The target is the hydrogenase maturation factor HypA from a Candidatus Bathyarchaeota archaeon.

Target sequence: MLHEFSTAQTIIETIIKVAEKHNAKCVTEVNLEIGALTLLNIEQLTFSLKVLSEKTIVEGAKFKINYTPVKLKCLKCGYENIVKAEELNYEWPEFVFQFKCLKCGSKEVEAVEGKSCIIKDIKIKV

Starting binder sequence: QELRIRMRIRFRFEESNLNKKEKKKKRKLEFSLFLPAIESADFAVESDGNSGYGKTEELVLFIN

In silico complex, binder last:
């Protein structure tokens, strides 16, 4: 709840600043990609976005939100692999997300994608 | 007129750099540990059905 609400607030404030810079009368669509490792729940994020958009130029906008899968890179051998969002359980403790390289078995693995939230685009009426 | 603004504003959720031993603690998964920061921004402006590009560097300065 608080994680999603704080993130949604940042997103709405950013969208408003961009939309106002482009002389928008309103925002009609928002397209987001949510990294699976951000541990953001899409349903809770969507609710927070709708609440925070009320009485702003973003009110009533359609929110398109998708997960970005995790991309892992082995720091020892360089092998990369993808972990899909549905393979993660947000109720698991952090230590359960310790990944191993599928090629060499090293635990020295870095997530190079999946830790970000991205505002891809918006549609505005001018 | 309706426009599509491609911005690709990335908010990276990073752990604190205060102490690496502390990153083993569950504090990193609590609300206060995932602080969004703008990592990069690209944008282009598209009219409905057509595309065009705006200036991406201005957007980065404008946001933070």
């Amino acid at each position: 709840m608080l994680h999603e609400f704080s993130t949604a607030q940042t997103i709405i404030e950013t969208i408003i600043k961009v939309a106002e810079k482009h002389n928008a009368k309103c925002v009609t669509e928002v397209n987001l990609e949510i990294g699976a490792l951000t541990l953001l729940n899409i349903e809770q994020l969507t609710f927070s976005l709708k609440v925070l958009s009320e009485k702003t130029i973003v009110e009533g906008a359609k929110f398109k939100i998708n997960y970005t899968p995790v991309k892992l890179k082995c720091l020892k051998c360089g092998y990369e692999n993808i972990v899909k969002a549905e393979e993660l359980n947000y109720e698991w403790p952090e230590f359960v997300f310790q990944f191993k390289c599928l090629k060499c078995g090293s635990k020295e693995v870095e997530a190079v994608e999946g830790k970000s939230c991205i505002i891809k685009d918006i549609k505005i009426k001018v | 007129q309706e426009l599509r603004i491609r911005m690709r504003i990335r908010f990276r959720f990073e752990e604190s750099n205060l102490n690496k031993k502390e990153k083993k603690k569950k504090r990193k998964l609590e609300f206060s540990l995932f602080l969004p920061a703008i990592e990069s921004a690209d944008f282009a402006v598209e009219s409905d059905g057509n595309s065009g590009y705006g200036k991406t560097e201005e957007l980065v300065l404008f946001i933070n």

Every structure and outcome here is computed by prediction, and none has been measured in an experiment.

## Mutant 1: positions 4 and 34

The binder's first strand takes arginine 4 to tyrosine, and its helix takes phenylalanine 34 to leucine. Neither old residue has known contacts, since the starting design cannot be placed reliably on the target.

The mutant comes out far ahead in the prediction and becomes the current lead. Tyr4 lies against target Lys123, and Leu34 against target Thr14. An aromatic ring may suit the lysine better than another positive charge, but either mutation could be responsible.

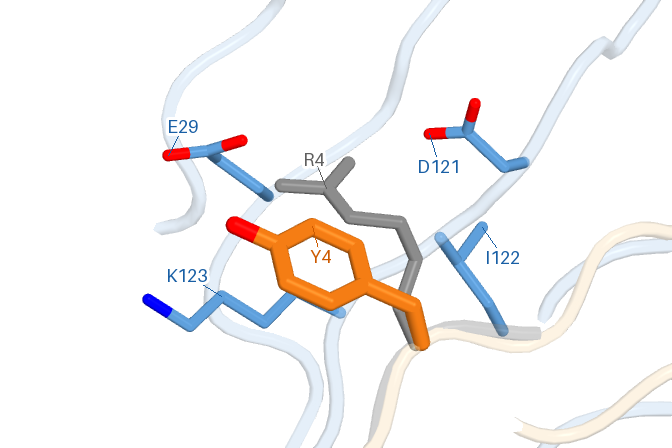
Arginine 4 to tyrosine near target Asp121 and Lys123, with the old side chain gray, the new one orange and target residues blue. These views use one predicted model apiece and draw its polar contacts as dashes; the discussion ignores those that don't recur across predictions.

## Mutant 2: position 9

The binder's second strand takes isoleucine 9 to asparagine. Ile9 rests on target Thr14 and forms a backbone hydrogen bond with target Ile119.

Predicted binding is much weaker, and no dependable pose remains. A polar amide probably fits poorly where a strand-favoring hydrocarbon sat.

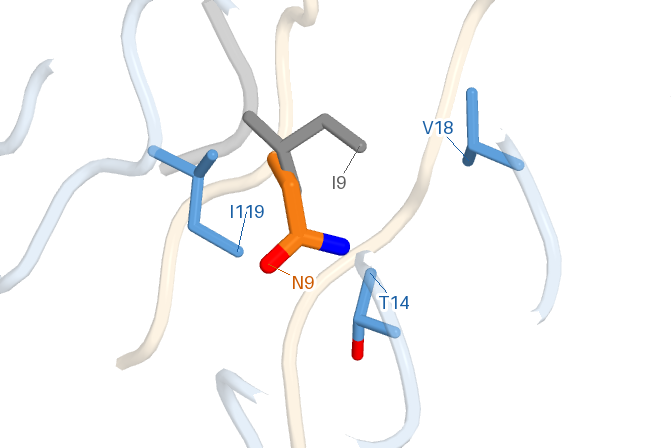
Isoleucine 9 to asparagine, beside target Thr14, Val18 and Ile119.

## Mutant 3: positions 15 and 35

This mutant combines glutamate 15 to arginine, in a binder loop, with leucine 35 to glutamate, in the helix. Glu15 has no lasting target contact, while Leu35 leans on target Lys17.

It falls far behind in the prediction, with its placement uncertain. Leu35 may be useful for covering the lysine's hydrocarbon stem, though the loop mutation could also contribute.

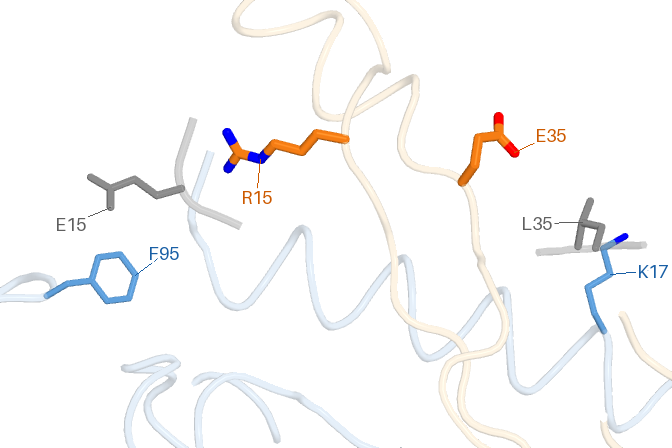
Leucine 35 to glutamate and glutamate 15 to arginine, overlaid on the lead's pose with target Lys17 and Phe95.

## Mutant 4: position 31

The binder's helix takes phenylalanine 31 to valine. The old ring lies across target Glu13 and Thr14.

The mutant is predicted to bind more weakly. Val31 only grazes target Thr10 and Glu13, and new packing between binder Ile5 and target Val18 does not compensate. Valine is probably too short, and it is also less suited to helices.

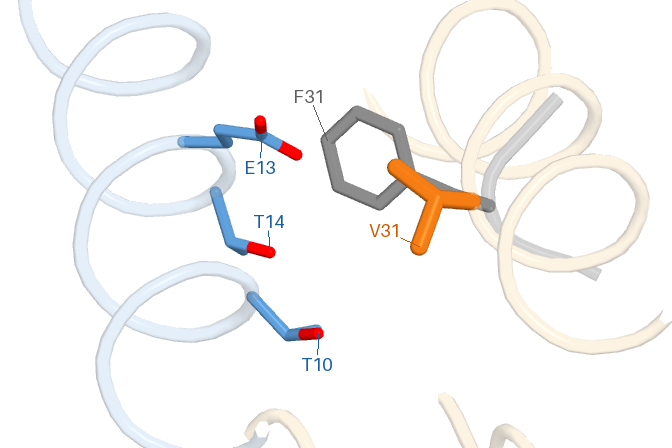
Phenylalanine 31 to valine, facing target Thr10, Glu13 and Thr14.

## Mutant 5: position 31

The same ring over target Glu13 and Thr14 is replaced again, this time by phenylalanine 31 to leucine.

The prediction is essentially level, and the lead keeps Phe31. Leu31 brushes target Thr10, Glu13 and Thr14, suggesting that a sufficiently long nonpolar side chain can serve without being aromatic.

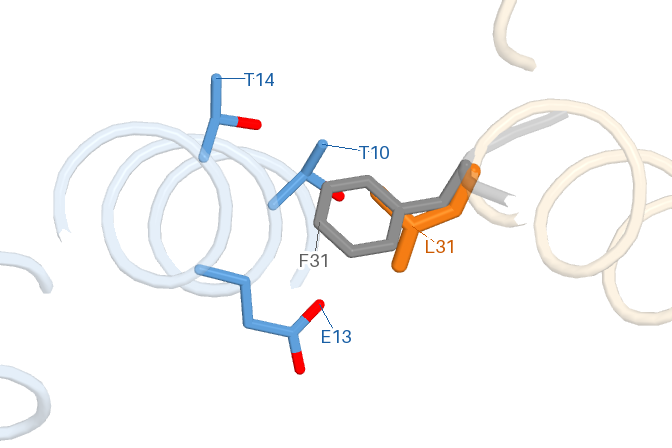
Phenylalanine 31 to leucine, facing target Thr10, Glu13 and Thr14.

## Mutant 6: position 27

One helical turn earlier, the mutation is arginine 27 to histidine. Binder Arg27 makes only light contact with target Ser6 and Thr10.

The mutant comes out far behind in the prediction and has no reliable pose. Such faint contacts hardly explain the loss, although arginine's reach or charge may matter.

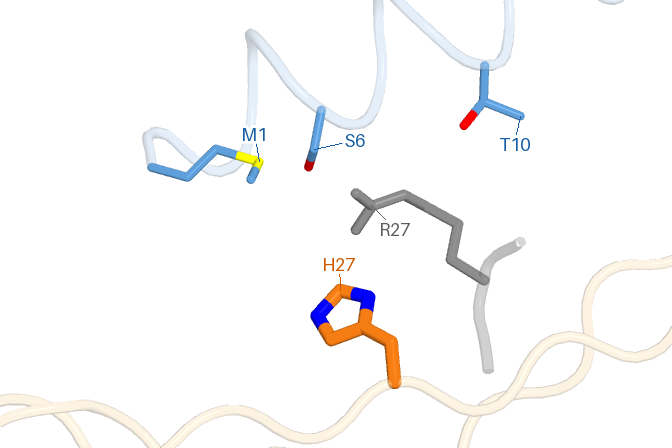
Arginine 27 to histidine, overlaid on the lead's pose near target Met1, Ser6 and Thr10.

## Mutant 7: position 24

The binder's helix takes lysine 24 to glutamate. Lys24 has no persistent contact with the target.

This mutant is predicted to bind more tightly and becomes the current lead. Glu24 also stays clear of the target, but binder Arg27 now packs against target Gln9 and forms a salt bridge with target Glu13. The effect seems indirect: a negative charge in this lysine-rich stretch may steady the helix and help position Arg27.

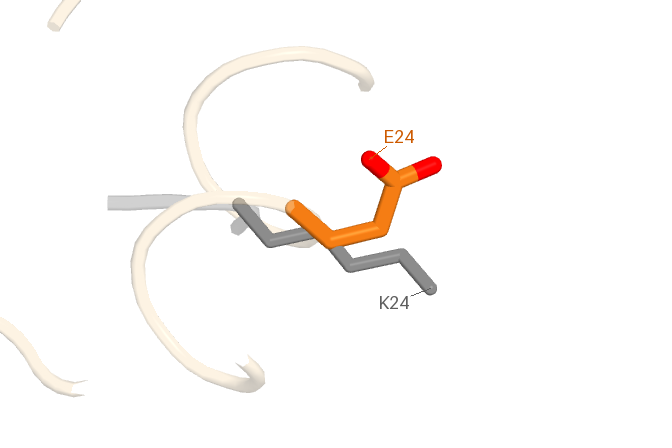
Lysine 24 to glutamate, with no target residue close enough to draw.

## Mutant 8: positions 5 and 34

Isoleucine 5 to methionine is paired with leucine 34 to phenylalanine. In the binder's first strand, Ile5 contacts target His22, Ile122 and Ile124, and hydrogen-bonds to Ile122 through its backbone. Binder Leu34 touches target Thr14.

Binding is predicted to be much weaker, with no trustworthy pose. Flexible methionine may support the strand less well, or the restored ring may crowd the helix contact.

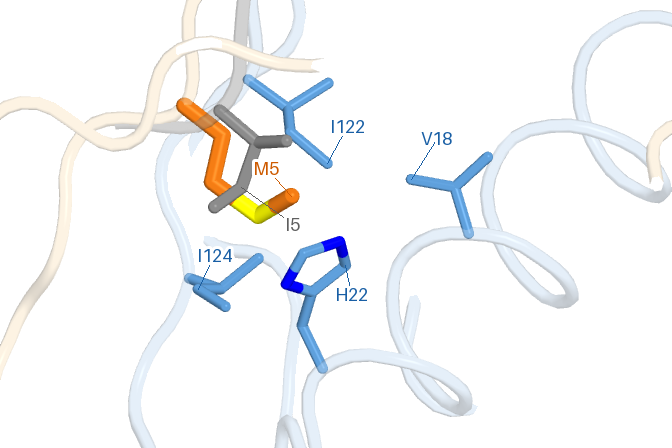
Isoleucine 5 to methionine, among target Val18, His22, Ile122 and Ile124.

## Mutant 9: position 63

The binder's last strand takes isoleucine 63 to lysine. Ile63 just reaches target Thr7.

The prediction puts this mutant far behind and cannot settle its placement. The slight original contact explains little, but a charge may be costly in a partly enclosed position.

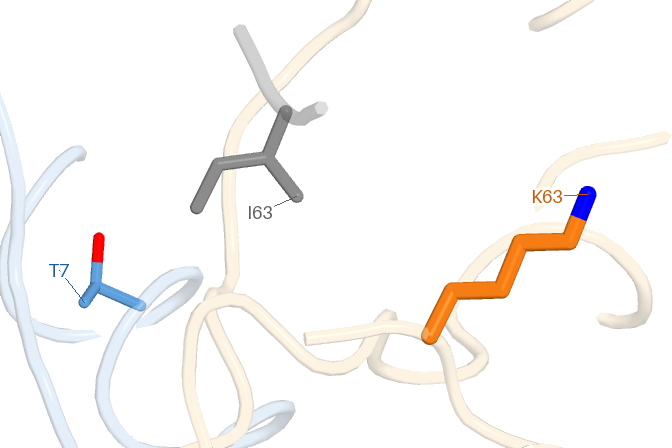
Isoleucine 63 to lysine, overlaid on the lead's pose beside target Thr7.

## Mutant 10: positions 9, 13 and 20

The mutations are isoleucine 9 to alanine, phenylalanine 13 to arginine and lysine 20 to serine. On the binder's second strand, Ile9 meets target Thr14 and Ile119, while Phe13 nestles among target Thr7, Thr38, Leu40 and Cys117. In the helix, Lys20 skims target Leu2.

Predicted binding weakens sharply, and the pose becomes unreliable. Lost hydrophobic packing along the strand is a plausible cause, though no mutation is isolated.

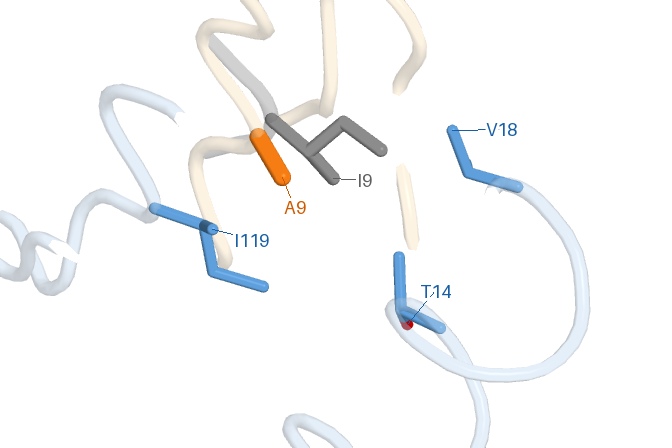
Isoleucine 9 to alanine, beside target Thr14, Val18 and Ile119.

## Mutant 11: positions 1 and 31

Glutamine 1 to tyrosine accompanies phenylalanine 31 to tyrosine. The binder's terminal Gln1 packs against target Val126 and shares a backbone hydrogen bond with it. Binder Phe31 covers target Glu13 and Thr14.

The mutant comes out behind in the prediction. Tyr1 preserves the Val126 contacts, while Tyr31 touches target Thr10 and Glu13 and hydrogen-bonds to the backbone of Glu13 and Thr14. However, binder Arg27 loses its packing on target Gln9, as does binder Leu34 on target Thr14. The hydroxyl may shift the helix, although Tyr1 cannot be excluded as a cause.

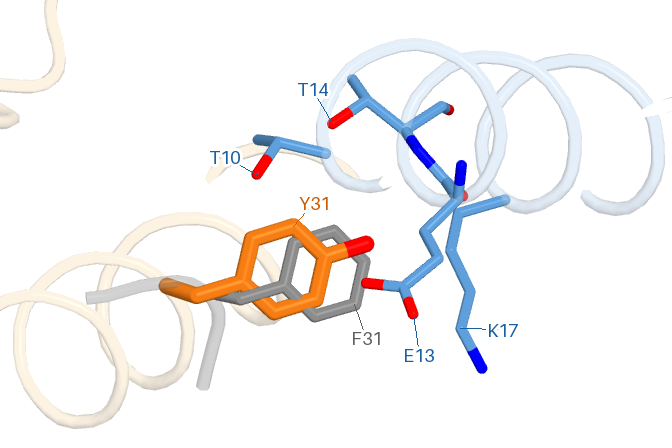
Phenylalanine 31 to tyrosine, near target Thr10, Glu13, Thr14 and Lys17.

## Mutant 12: position 31

Phenylalanine 31 to histidine alters the binder ring that rests on target Glu13 and Thr14.

The mutant is predicted to bind far more weakly and lacks a convincing pose. Given leucine's showing, nonpolar bulk appears to matter more here than a ring.

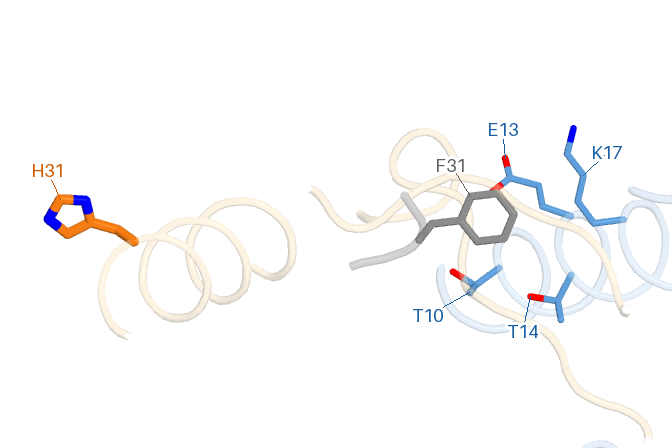
Phenylalanine 31 to histidine, overlaid on the lead's pose near target Thr10, Glu13, Thr14 and Lys17.

## Mutant 13: positions 11 and 27

Phenylalanine 11 to tryptophan joins arginine 27 to tyrosine. In the binder's second strand, Phe11 touches target Thr10, Ile11, Thr14, Cys117 and Ile119, with a backbone hydrogen bond to Cys117. Binder Arg27 packs against target Gln9, hydrogen-bonds to Thr10 and pairs with Glu13.

This combination lands far behind in the prediction. Trp11 loses both threonine contacts, and Tyr27 holds only target Thr10. Binder Ile9, Phe31 and Leu34 all leave target Thr14, despite gains elsewhere, including a salt bridge from binder Glu39 to target Lys17. The larger ring may pry the surfaces apart, and losing the Glu13 salt bridge may also hurt.

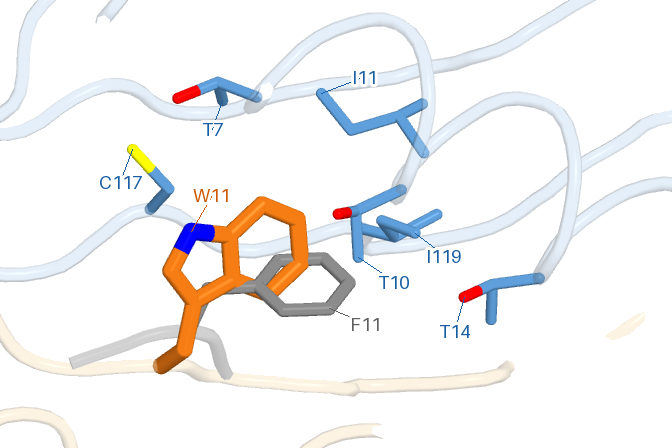
Phenylalanine 11 to tryptophan, among target Thr10, Ile11, Thr14, Cys117 and Ile119.

## Mutant 14: position 38

Late in the binder's helix, the mutation is isoleucine 38 to aspartate. Ile38 lies against target Lys17 and Val18, and its backbone hydrogen-bonds to target Lys21.

Predicted binding is much weaker, with no secure pose. Despite the nearby lysines, this spot probably needs hydrocarbon to cover the valine.

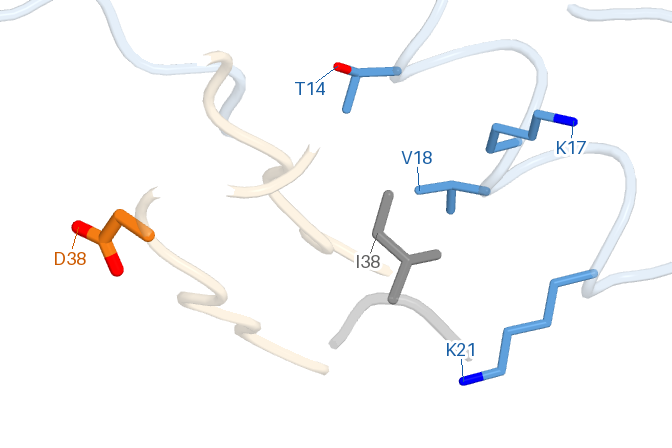
Isoleucine 38 to aspartate, overlaid on the lead's pose near target Lys17, Val18 and Lys21.

## Mutant 15: positions 1, 13 and 35

This mutant carries glutamine 1 to glutamate, phenylalanine 13 to glutamine and leucine 35 to phenylalanine. Binder Gln1 meets target Val126, binder Phe13 sits among target Thr7, Thr38, Leu40 and Cys117, and binder Leu35 rests on target Lys17.

It trails far behind in the prediction and cannot be placed reliably. A polar replacement for Phe13 is again a likely cause, but again it is not tested alone.

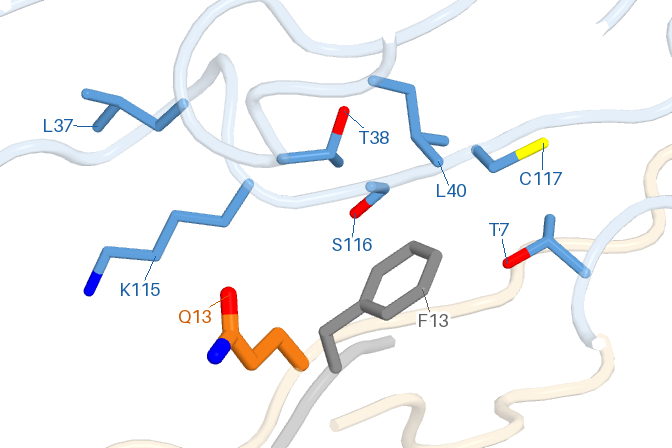
Phenylalanine 13 to glutamine, among target Thr7, Thr38, Leu40 and Cys117.

## Mutant 16: positions 6, 20 and 34

Arginine 6 to lysine comes with lysine 20 to glutamate and leucine 34 to phenylalanine. In the binder's first strand, Arg6 packs and forms a salt bridge with target Asp121. In its helix, Lys20 grazes target Leu2 and Leu34 touches target Thr14.

The mutant is predicted to bind much more weakly, and its pose is unresolved. Every design with Phe34 so far shares that uncertainty, which implicates the ring, though shorter Lys6 might also pair less well with the aspartate.

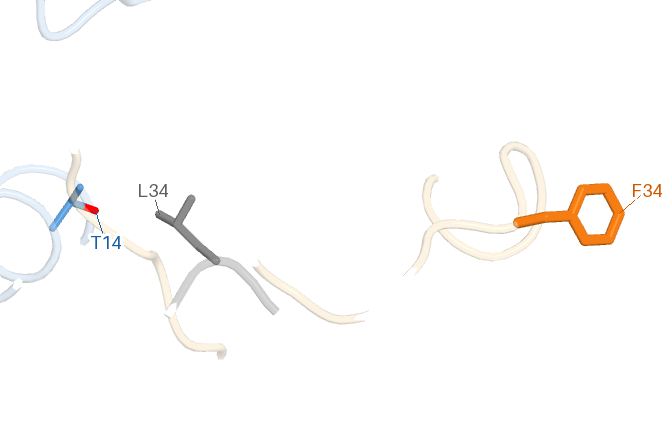
Leucine 34 to phenylalanine, next to target Thr14.

## Mutant 17: positions 11, 20 and 63

The mutations are phenylalanine 11 to isoleucine, lysine 20 to glutamate and isoleucine 63 to methionine. Binder Phe11 spans target Thr10, Ile11, Thr14, Cys117 and Ile119. Binder Lys20 and Ile63 lightly touch target Leu2 and Thr7, respectively.

The mutant comes out ahead in the prediction and becomes the current lead. Ile11 of the binder packs only against target Thr10 but retains the backbone bond to Cys117. Glu20 skims target Met1, and Met63 settles on target Ser6, Thr7 and Thr10. Binder Arg8 gains target Ile118 and binder Leu61 gains target Thr10, while binder Leu34 leaves target Thr14. A smaller residue at 11 may let the last strand approach, with methionine supplying reach, but the credit cannot be divided.

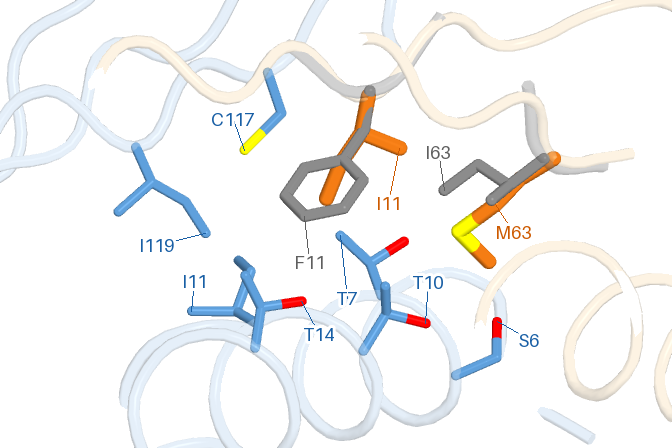
Phenylalanine 11 to isoleucine and isoleucine 63 to methionine, near target Ser6, Thr7, Thr10 and Cys117.

## The final design

Mutant 17 is the best design overall, predicted to bind far more tightly than the start. It carries forward Tyr4, Ile11, Glu20, Glu24, Leu34 and Met63.

Final binder sequence: QELYIRMRIRIRFEESNLNEKEKEKKRKLEFSLLLPAIESADFAVESDGNSGYGKTEELVLFMN

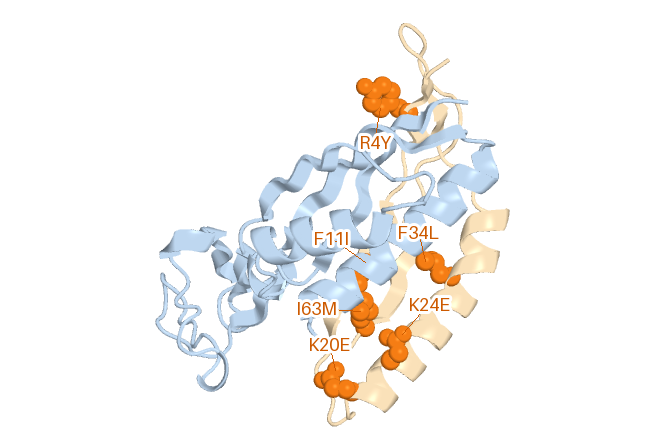
The final complex, with the target pale blue, the binder pale orange and side chains that differ from the start as orange spheres.

## What the predictions favor

The predictions favor a binder that pairs its backbone with the target's strand from Cys117 to Val126, using positions 1, 3, 5, 7, 9 and 11. Hydrophobic side chains at 5, 7, 9 and 11 also reach the adjoining target helix, while Phe13 covers the patch around target Thr7 and Leu40.

Along that target helix, the favored binder offers arginine at 27 for target Glu13, phenylalanine or leucine at 31, and nonpolar residues at 35 and 38 for target Lys17 and Val18. Methionine at 63 adds packing near target Thr7. Glutamate at 24 helps without direct contact, and the pairing of Tyr4 with Leu34 accompanies the first well-defined pose.

The clearest things to avoid are polar or charged residues at binder positions 9, 38 and 63, histidine at 27 or 31, and valine at 31. Polar residues at 13, tryptophan at 11 and phenylalanine at 34 are also disfavored, although that evidence comes only from combined mutations.